User: The target is methyltransferase type 11 from Sulfolobaceae: MEVRVTDEELKVVYDDIPKSYDRANRLMSFNQDVKWRAELVKSILTFNSSPKTVLDVASGKGELSYVFKKFKKDVEPILLDYSENMLESSLINGERVQGSFDALPFRDDVFDVVMSSFALHASDDIEKAVKEMARVSKGLVGFIAMGKPDSKVKRLYLGIYLHFIMPYISFLAGGRPRDYKFIFYIFKKLYPNSFYKSLFSKLLQVMIYKEKSLNLFYFVIGNKLQKRS

The starting nanobody, numbered sequentially along its chain, is: DVQLVESGGGSVQAGGSLRLSCAASGRIDSNDYIAWFRQAPGKEREFVVAIDWSGGGTSYADSVKGRFTISVDNAKDTVYLQMNSLKPEDTAVYYCAANDGFNVRPEGWDYWGLGTQVTVSS

Predicted starting complex, target first:
């Protein structure tokens, strides 16, 4: 069948996930965020089974890299995040770089894999961020991020969920409701997924494109475009 | 569940044209993709082209770009592959596939037709 995370592989990841796990991503994904990170990593590895250099862009606490290391124990992804606090709270011992995903502090063609999860939707310029990810990659770029359904009915349903329901659930679970108001604000400002699908197809040779969770998220793997084409 | 039936295969001289059809039945929505793959004897099944069901997003393998054109007729639930300037290396069984996402690899597709033979003689 298609590249999917098996139940046994998922169990290994869940059993080892630290408590510092990002609750916002969990709520937005309806508890599927770990599974989707595992699917992203596993899908990347079908295109490069032995990467040596990996960059985790907008890594947060390294949640994606933590999952990556469950599949490739001997590879230490480099973590890049704007937030110094996130890097200090890292789930893995890899090298940490403070930086912006709009201007990555690396030369062209450094990394076998450049990946990101649940972060690109916060960028002021998603096109520039993806161009930078492609620039520093030797070929592979993979990411999952929040988008916006093309369906107006789904937008309304998700809008109600993100604006009213999710902050309430977060408050009951001990979270800060104000941390969630920006998620709805971001959602309102995003273009429909068809816009991003078209954009990514111009920036990458897209090899995988999927939408998840009522089309709330897009999941993309691509190669950087050939310079002579 | 989606069922896919290919038709339009046959034999043609190099430089000729053929038009393949993939008739889809069952549940199809605007986020679904239809693709053509092909398999020559002794080779792995390879990606040829994909289109989303709305007709907007197309992706072609480099080896067929400019020669093959994919289109969707939503009224007939059918996808067409127009193959022009055919070469002997295009000889293969052509398979139609469907999925709720795009993937260049055959493993990423849930639904398959039985295939139609295309033979291009020199």
């Amino acid at each position: 069948m298609e590249v999917r995370v098996t139940d046994e592989e998922l169990k290994v990841v869940y059993d080892d996930i630290p408590k510092s796990y990002d609750r916002a991503n969990r709520l937005m994904s309806f508890n599927q965020d770990v599974k989707w990170r595992a699917e992203l990593v596993k899908s990347i590895l079908t295109f490069n089974s032995s990467p040596k250099t990996v960059l985790d862009v907008a890594s947060g606490k390294g949640e994606l890299s933590y999952v990556f290391k469950k599949f490739k124990k001997d590879v230490e992804p480099i973590l890049l995040d704007y937030s110094e606090n996130m890097l200090e709270s890292s789930l893995i011992n890899g090298e940490r770089v403070q930086g912006s995903f709009d201007a990555l502090p690396f030369r062209d063609d450094v990394f076998d894999v450049v990946m990101s999860s649940f972060a690109l939707h916060a960028s002021d310029d998603i096109e520039k961020a993806v161009k930078e990810m492609a620039r520093v990659s030797k070929g592979l770029v993979g990411f999952i991020a929040m988008g916006k359904p093309d369906s107006k009915v789904k937008r309304l349903y998700l809008g109600i969920y993100l604006h009213f329901i999710m902050p309430y659930i977060s408050f009951l679970a001990g979270g800060r409701p104000r941390d969630y108001k920006f998620i709805f604000y971001i959602f309102k400002k995003l273009y429909p997924n068809s816009f991003y699908k078209s954009l990514f197809s111009k920036l990458l040779q897209v090899m995988i494109y999927k939408e998840k969770s009522l089309n709330l998220f897009y999941f993309v793997i691509g190669n950087k475009l050939q310079k002579r084409s | 569940d989606v069922q896919l039936v290919e038709s339009g295969g046959g034999s043609v001289q190099a430089g000729g044209s053929l038009r393949l059809s993939c008739a889809a039945s069952g549940r199809i929505d605007s986020n679904d993709y239809i693709a053509w793959f092909r398999q020559a004897p002794g080779k792995e099944r390879e990606f040829v082209v994909a289109i989303d069901w709305s007709g907007g997003g197309t992706s072609y393998a480099d080896s067929v770009k400019g020669r093959f054109t994919i289109s969707v007729d939503n009224a007939k639930d059918t996808v067409y592959l127009q193959m022009n300037s055919l070469k002997p290396e295009d000889t293969a069984v052509y398979y139609c596939a469907a999925n709720d996402g795009f993937n260049v690899r055959p493993e990423g597709w849930d639904y398959w037709g039985l295939g139609t033979q295309v033979t291009v003689s020199s």

Advisor: All structures and binding effects discussed here are computed predictions, not laboratory measurements.

User: Does mutating the nanobody's glutamate 107 to tyrosine sacrifice binding strength?

Advisor: Yes, a great deal of predicted strength is sacrificed. Glu107, in CDR3, forms a backbone-to-backbone hydrogen bond with target Glu2. With tyrosine, the nanobody cannot be placed reliably on the target. Tyrosine could make the same backbone bond, so that contact doesn't explain the drop. Glu107 stays.

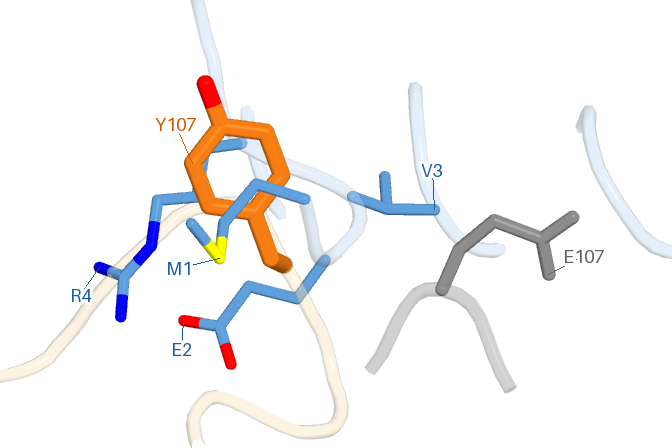
Glutamate 107 (gray) to tyrosine (orange), overlaid on the earlier pose beside target Met1 through Arg4 (blue). Dashes in these pictures mark polar contacts in a single prediction; the description keeps to bonds found in a majority of the models.

User: Is binding lost with asparagine 31 to isoleucine plus arginine 105 to lysine?

Advisor: Yes, predicted binding declines sharply. Asn31 in CDR1 hydrogen-bonds to target Asn215, while Arg105 in CDR3 lies against target Thr46 and Phe47 and bonds to the Thr46 backbone. The variant has no dependable binding position. Isoleucine lacks the amide and lysine lacks the flat guanidinium group, so either could be responsible. Neither is kept.

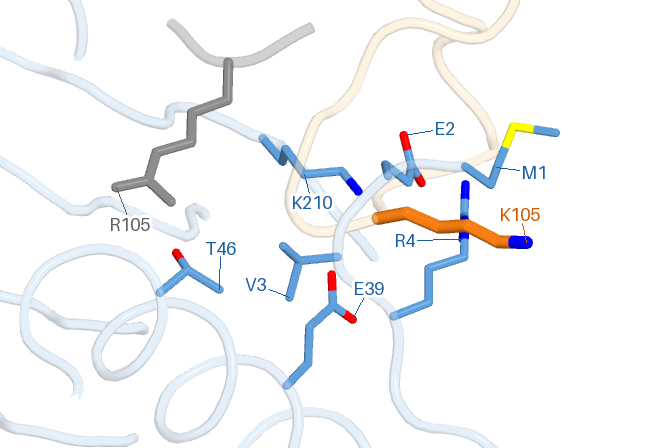
Arginine 105 to lysine, overlaid on the earlier pose near target Glu39, Thr46 and Lys210.

User: How should asparagine 103 to aspartate rank against the best design so far?

Advisor: Above it in predicted binding, so Asp103 is carried forward. Both side chains rest on target Ile208 from CDR3, and aspartate adds a negative charge with little change in shape. Binder Arg105 now hydrogen-bonds to the target's Thr46 side chain instead of its backbone and sits near target Lys210, while binder Asn31 loses its bond to target Asn215. The added charge may offset the nearby positive ones, though no salt bridge appears.

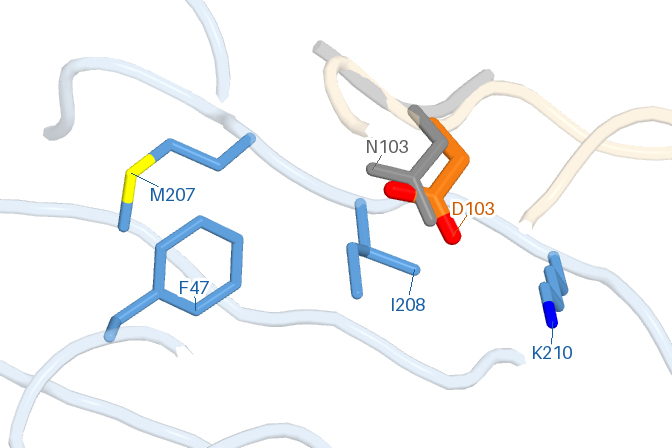
Asparagine 103 to aspartate, with target Phe47, Met207, Ile208 and Lys210.

User: Does tyrosine 33 to phenylalanine sacrifice binding strength?

Advisor: No, predicted strength is roughly preserved. At this CDR1 position, either ring only grazes target Lys197 and Tyr209, suggesting that the hydroxyl contributes little in this design. Tyr33 stays.

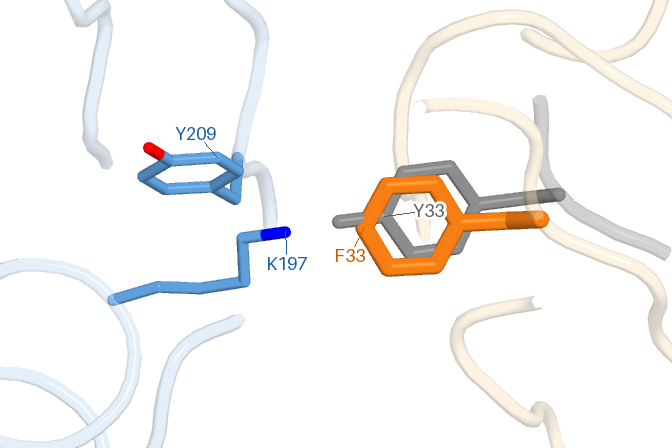
Tyrosine 33 to phenylalanine, with target Lys197 and Tyr209.

User: Is binding lost with phenylalanine 102 to lysine plus arginine 105 to valine?

Advisor: Yes, modelled binding falls steeply. Phe102 in CDR3 lies along target strand residues Val206, Met207 and Ile208 and pairs its backbone with Tyr209. Binder Arg105 contacts target Thr46 and Phe47. The variant finds no convincing placement. Lysine probably suits that hydrophobic stretch poorly, but valine also removes a side-chain hydrogen bond, and this step cannot separate the two. Both are dropped.

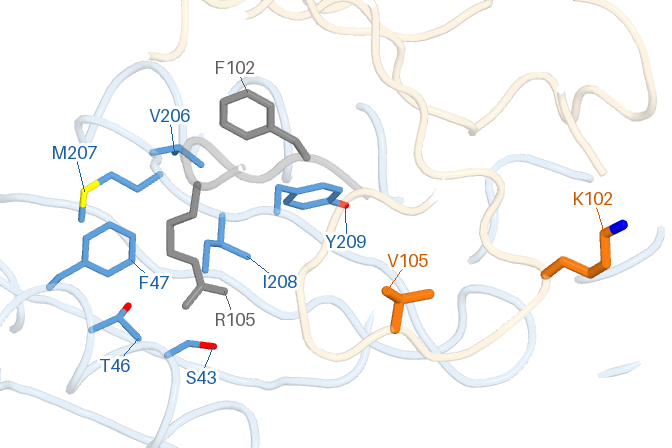
Phenylalanine 102 to lysine and arginine 105 to valine, overlaid on the earlier pose near target Thr46, Phe47 and Val206 through Tyr209.

User: Where does arginine 105 to tyrosine rank against the best design so far?

Advisor: Far below it in predicted binding. The ring contacts target Met1, Thr46 and Phe47 and removes a positive charge near target Lys210, but gives up the hydrogen bond to Thr46. The nanobody shifts, bringing its Asn31 to bond with target Asp150 and its Tyr33 against target Tyr209. These contacts don't readily explain so large a loss. Arg105 stays.

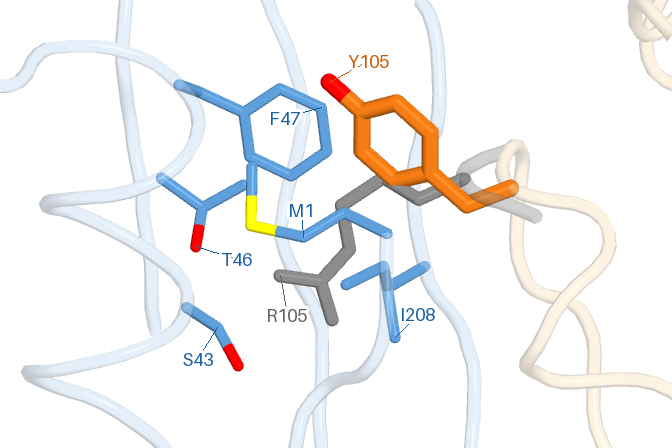
Arginine 105 to tyrosine, with target Met1, Thr46 and Phe47.

User: Does phenylalanine 102 to tyrosine, together with arginine 105 to leucine, sacrifice binding strength?

Advisor: Yes, the computed loss is large. Tyr102 keeps the backbone bond to target Tyr209 and touches target Val206, Met207 and Tyr209, but no longer Ile208. Leu105 rests on target Thr46 and Phe47 without a hydrogen bond. Either mutation could be costly, and neither is kept.

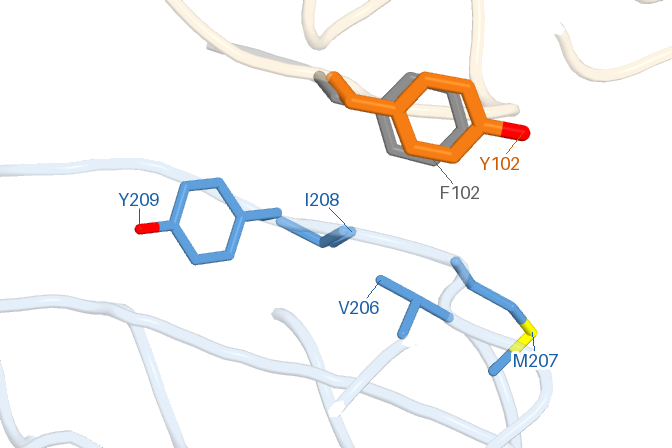
Phenylalanine 102 to tyrosine, with target Val206 through Tyr209.

User: Is binding lost with aspartate 103 to serine?

Advisor: Yes, predicted binding declines greatly. Serine leaves target Ile208, instead touching target Met1 and bonding to its backbone. Binder Arg105 also loses its bond to target Thr46. Serine may be too short to cover Ile208 as aspartate and asparagine do. Asp103 stays.

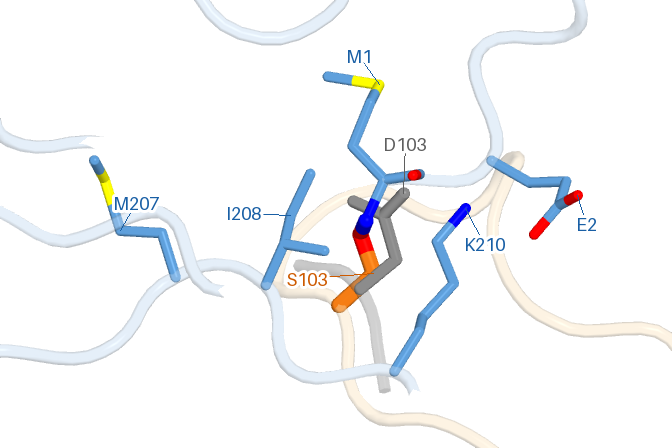
Aspartate 103 to serine, with target Met1, Ile208 and Lys210.

User: How should asparagine 31 to histidine plus aspartate 103 to threonine rank?

Advisor: Far below the best design so far, by prediction. Asn31 has no stable target contact at this stage, whereas Asp103 sits on target Ile208. The variant's position on the target is uncertain. Threonine's short, branched side chain may fit poorly, echoing serine, but histidine could contribute too. Both are discarded.

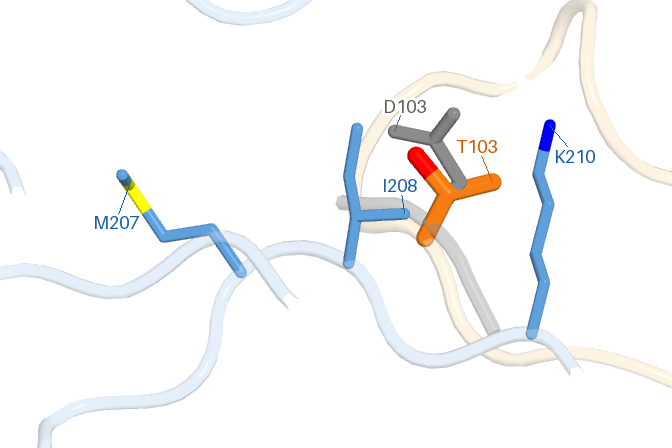
Aspartate 103 to threonine, with target Met207, Ile208 and Lys210.

User: Does glycine 57 to phenylalanine plus glycine 101 to asparagine sacrifice binding strength?

Advisor: No, predicted strength improves, and both are carried forward. Gly57 in CDR2 makes no lasting contact, but Phe57 reaches target Lys197. Gly101 in CDR3 only brushes target Tyr209 and Lys210, while Asn101 settles against Lys210. Binder Lys65 also gains a hydrogen bond to target Gln205. The new side chains plausibly fill empty space beside the long target lysines, though neither can be credited alone.

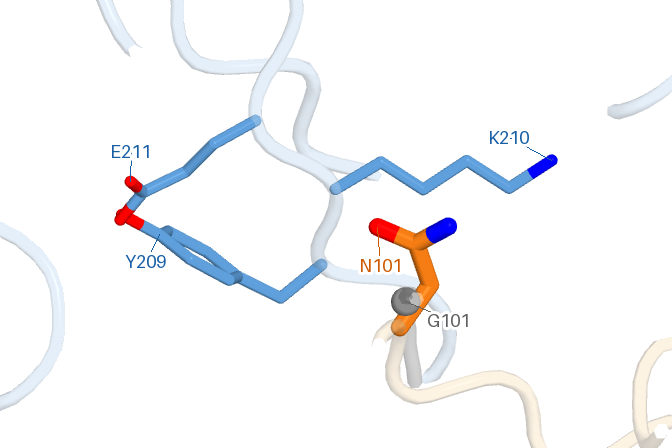
Glycine 101 to asparagine, with target Tyr209, Lys210 and Glu211.

User: Is binding lost on returning aspartate 103 to asparagine?

Advisor: No, modelled binding is about the same. Contact with target Ile208 persists. Hydrogen bonds to target Ser198 and the Val206 backbone appear, while those to target Gln205 and Ser43 disappear. In this background, the shared shape seems to matter more than the charge. Asp103 stays.

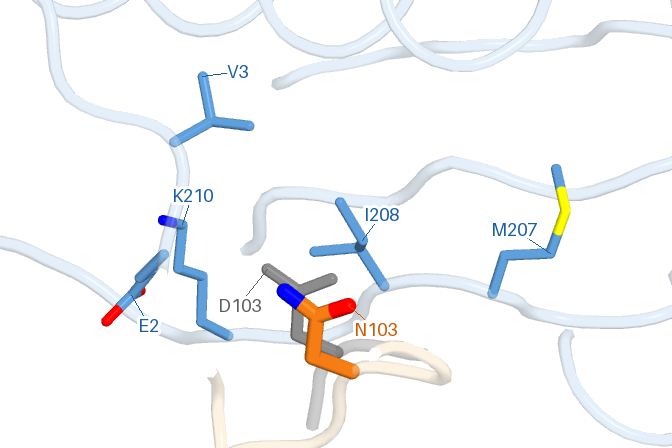
Aspartate 103 to asparagine, with target Met207, Ile208 and Lys210.

User: Where does tyrosine 33 to lysine rank against the best design so far?

Advisor: Far below it in computed binding. Tyr33 now hydrogen-bonds to target Lys197, and the mutation replaces that bond with two positive charges close together. Repulsion and loss of the ring are both plausible costs. The mutation is dropped.

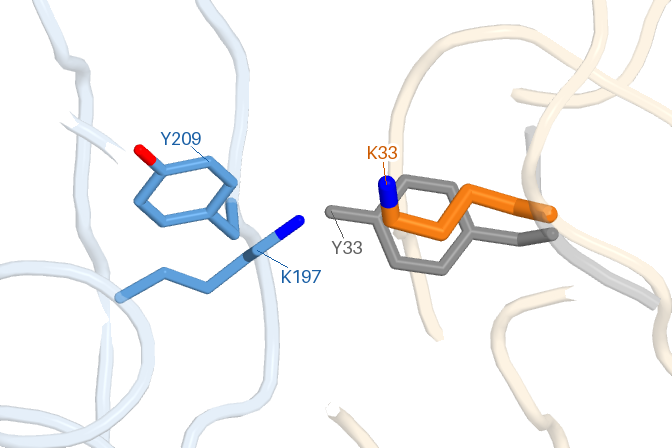
Tyrosine 33 to lysine, with target Lys197 and Tyr209.

User: Does asparagine 101 to tyrosine plus valine 104 to tryptophan sacrifice binding strength?

Advisor: Yes, predicted strength is sacrificed. Tyr101 still leans on target Lys210. Trp104 in CDR3 retains valine's contacts with target Phe47 and Met207, including the backbone bond to Met207, and adds target Gln205, whose hydrogen-bond partner switches from binder Lys65 to Asp62. The extra bulk may fit less comfortably, but the contacts show no clear cause. Neither is kept.

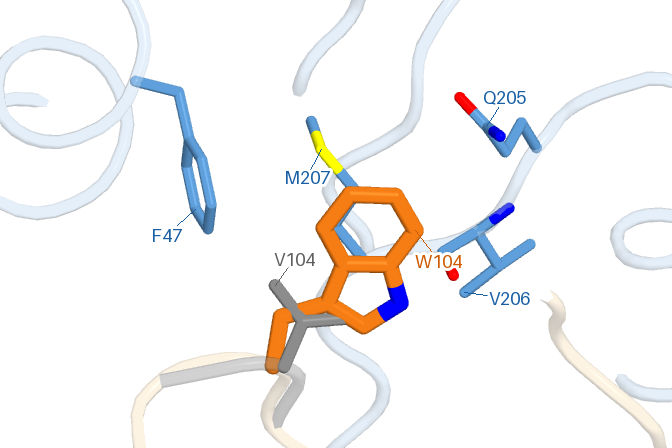
Valine 104 to tryptophan, with target Phe47, Gln205 and Met207.

User: Is binding lost with tyrosine 33 to phenylalanine plus arginine 105 to tryptophan?

Advisor: No, the prediction is a gain, and both are kept. Phe33 trades a hydrogen bond to target Lys197 for packing against Lys197 and Tyr209. Trp105 stays on target Phe47, shedding arginine's bonds to target Ser43 and Thr46 and its charge near Lys210. Binder Asn31 gains bonds to target Asp150 and Lys197, while binder Lys65 loses its bond to target Gln205.

Relief of repulsion cannot be the whole story, since tyrosine at 105 also removes the charge. Phe33 alone is neutral in an earlier background, so the gain can only be assigned to the pair.

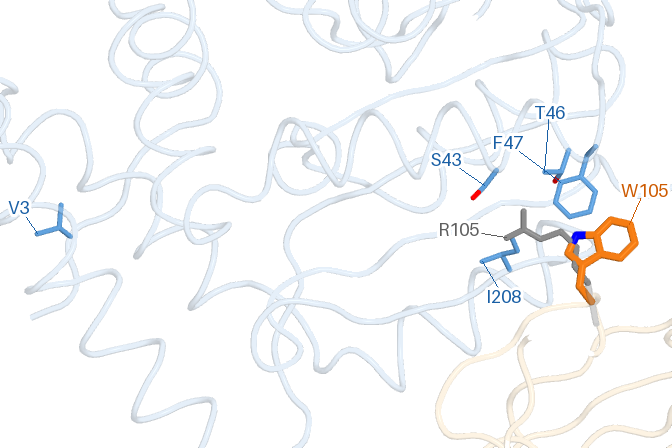
Arginine 105 to tryptophan, with target Ser43, Thr46 and Phe47.

User: How should phenylalanine 33 to aspartate rank?

Advisor: Far below the best design so far in predicted binding. The ring that covers target Lys197 and Tyr209 is gone, and no reliable pose emerges. Aspartate might seem a natural partner for that lysine, yet both charges fare badly here, suggesting that the ring matters more. Phe33 stays.

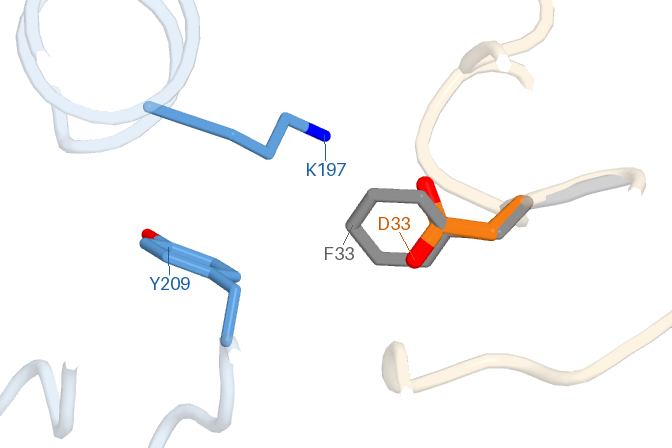
Phenylalanine 33 to aspartate, overlaid on the earlier pose beside target Lys197 and Tyr209.

User: Which design is best overall, and what does this target want from a binder?

Advisor: The best carries Phe33, Phe57, Asn101, Asp103 and Trp105, and is predicted to bind far better than the starting nanobody: DVQLVESGGGSVQAGGSLRLSCAASGRIDSNDFIAWFRQAPGKEREFVVAIDWSGGFTSYADSVKGRFTISVDNAKDTVYLQMNSLKPEDTAVYYCAANDNFDVWPEGWDYWGLGTQVTVSS

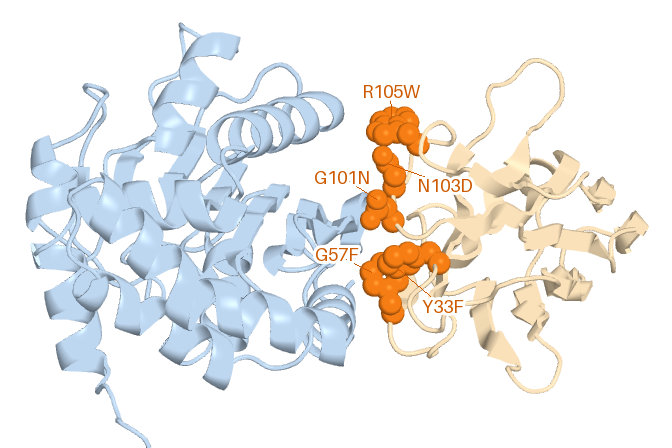
The final complex, with the target pale blue, the binder pale orange and the mutated side chains as orange spheres.

The predictions favor a CDR3 that pairs with the target's strand, using the backbones of binder Phe102 and Val104 to bond with target Tyr209 and Met207. Their hydrophobic side chains cover that strand and target Phe47. Alongside them, aspartate or asparagine at 103 suits target Ile208, binder Asn101 meets target Lys210, and binder Trp105 rests on target Phe47.

They also favor surrounding target Lys197 with rings at binder positions 33 and 57, a salt bridge from binder Asp52 and hydrogen bonds from binder Asn31.

They disfavor lysine or aspartate at binder position 33, serine at 103, and tyrosine at 105 or 107. Replacing Phe102 or enlarging Val104 also looks risky, although that evidence comes only from paired mutations.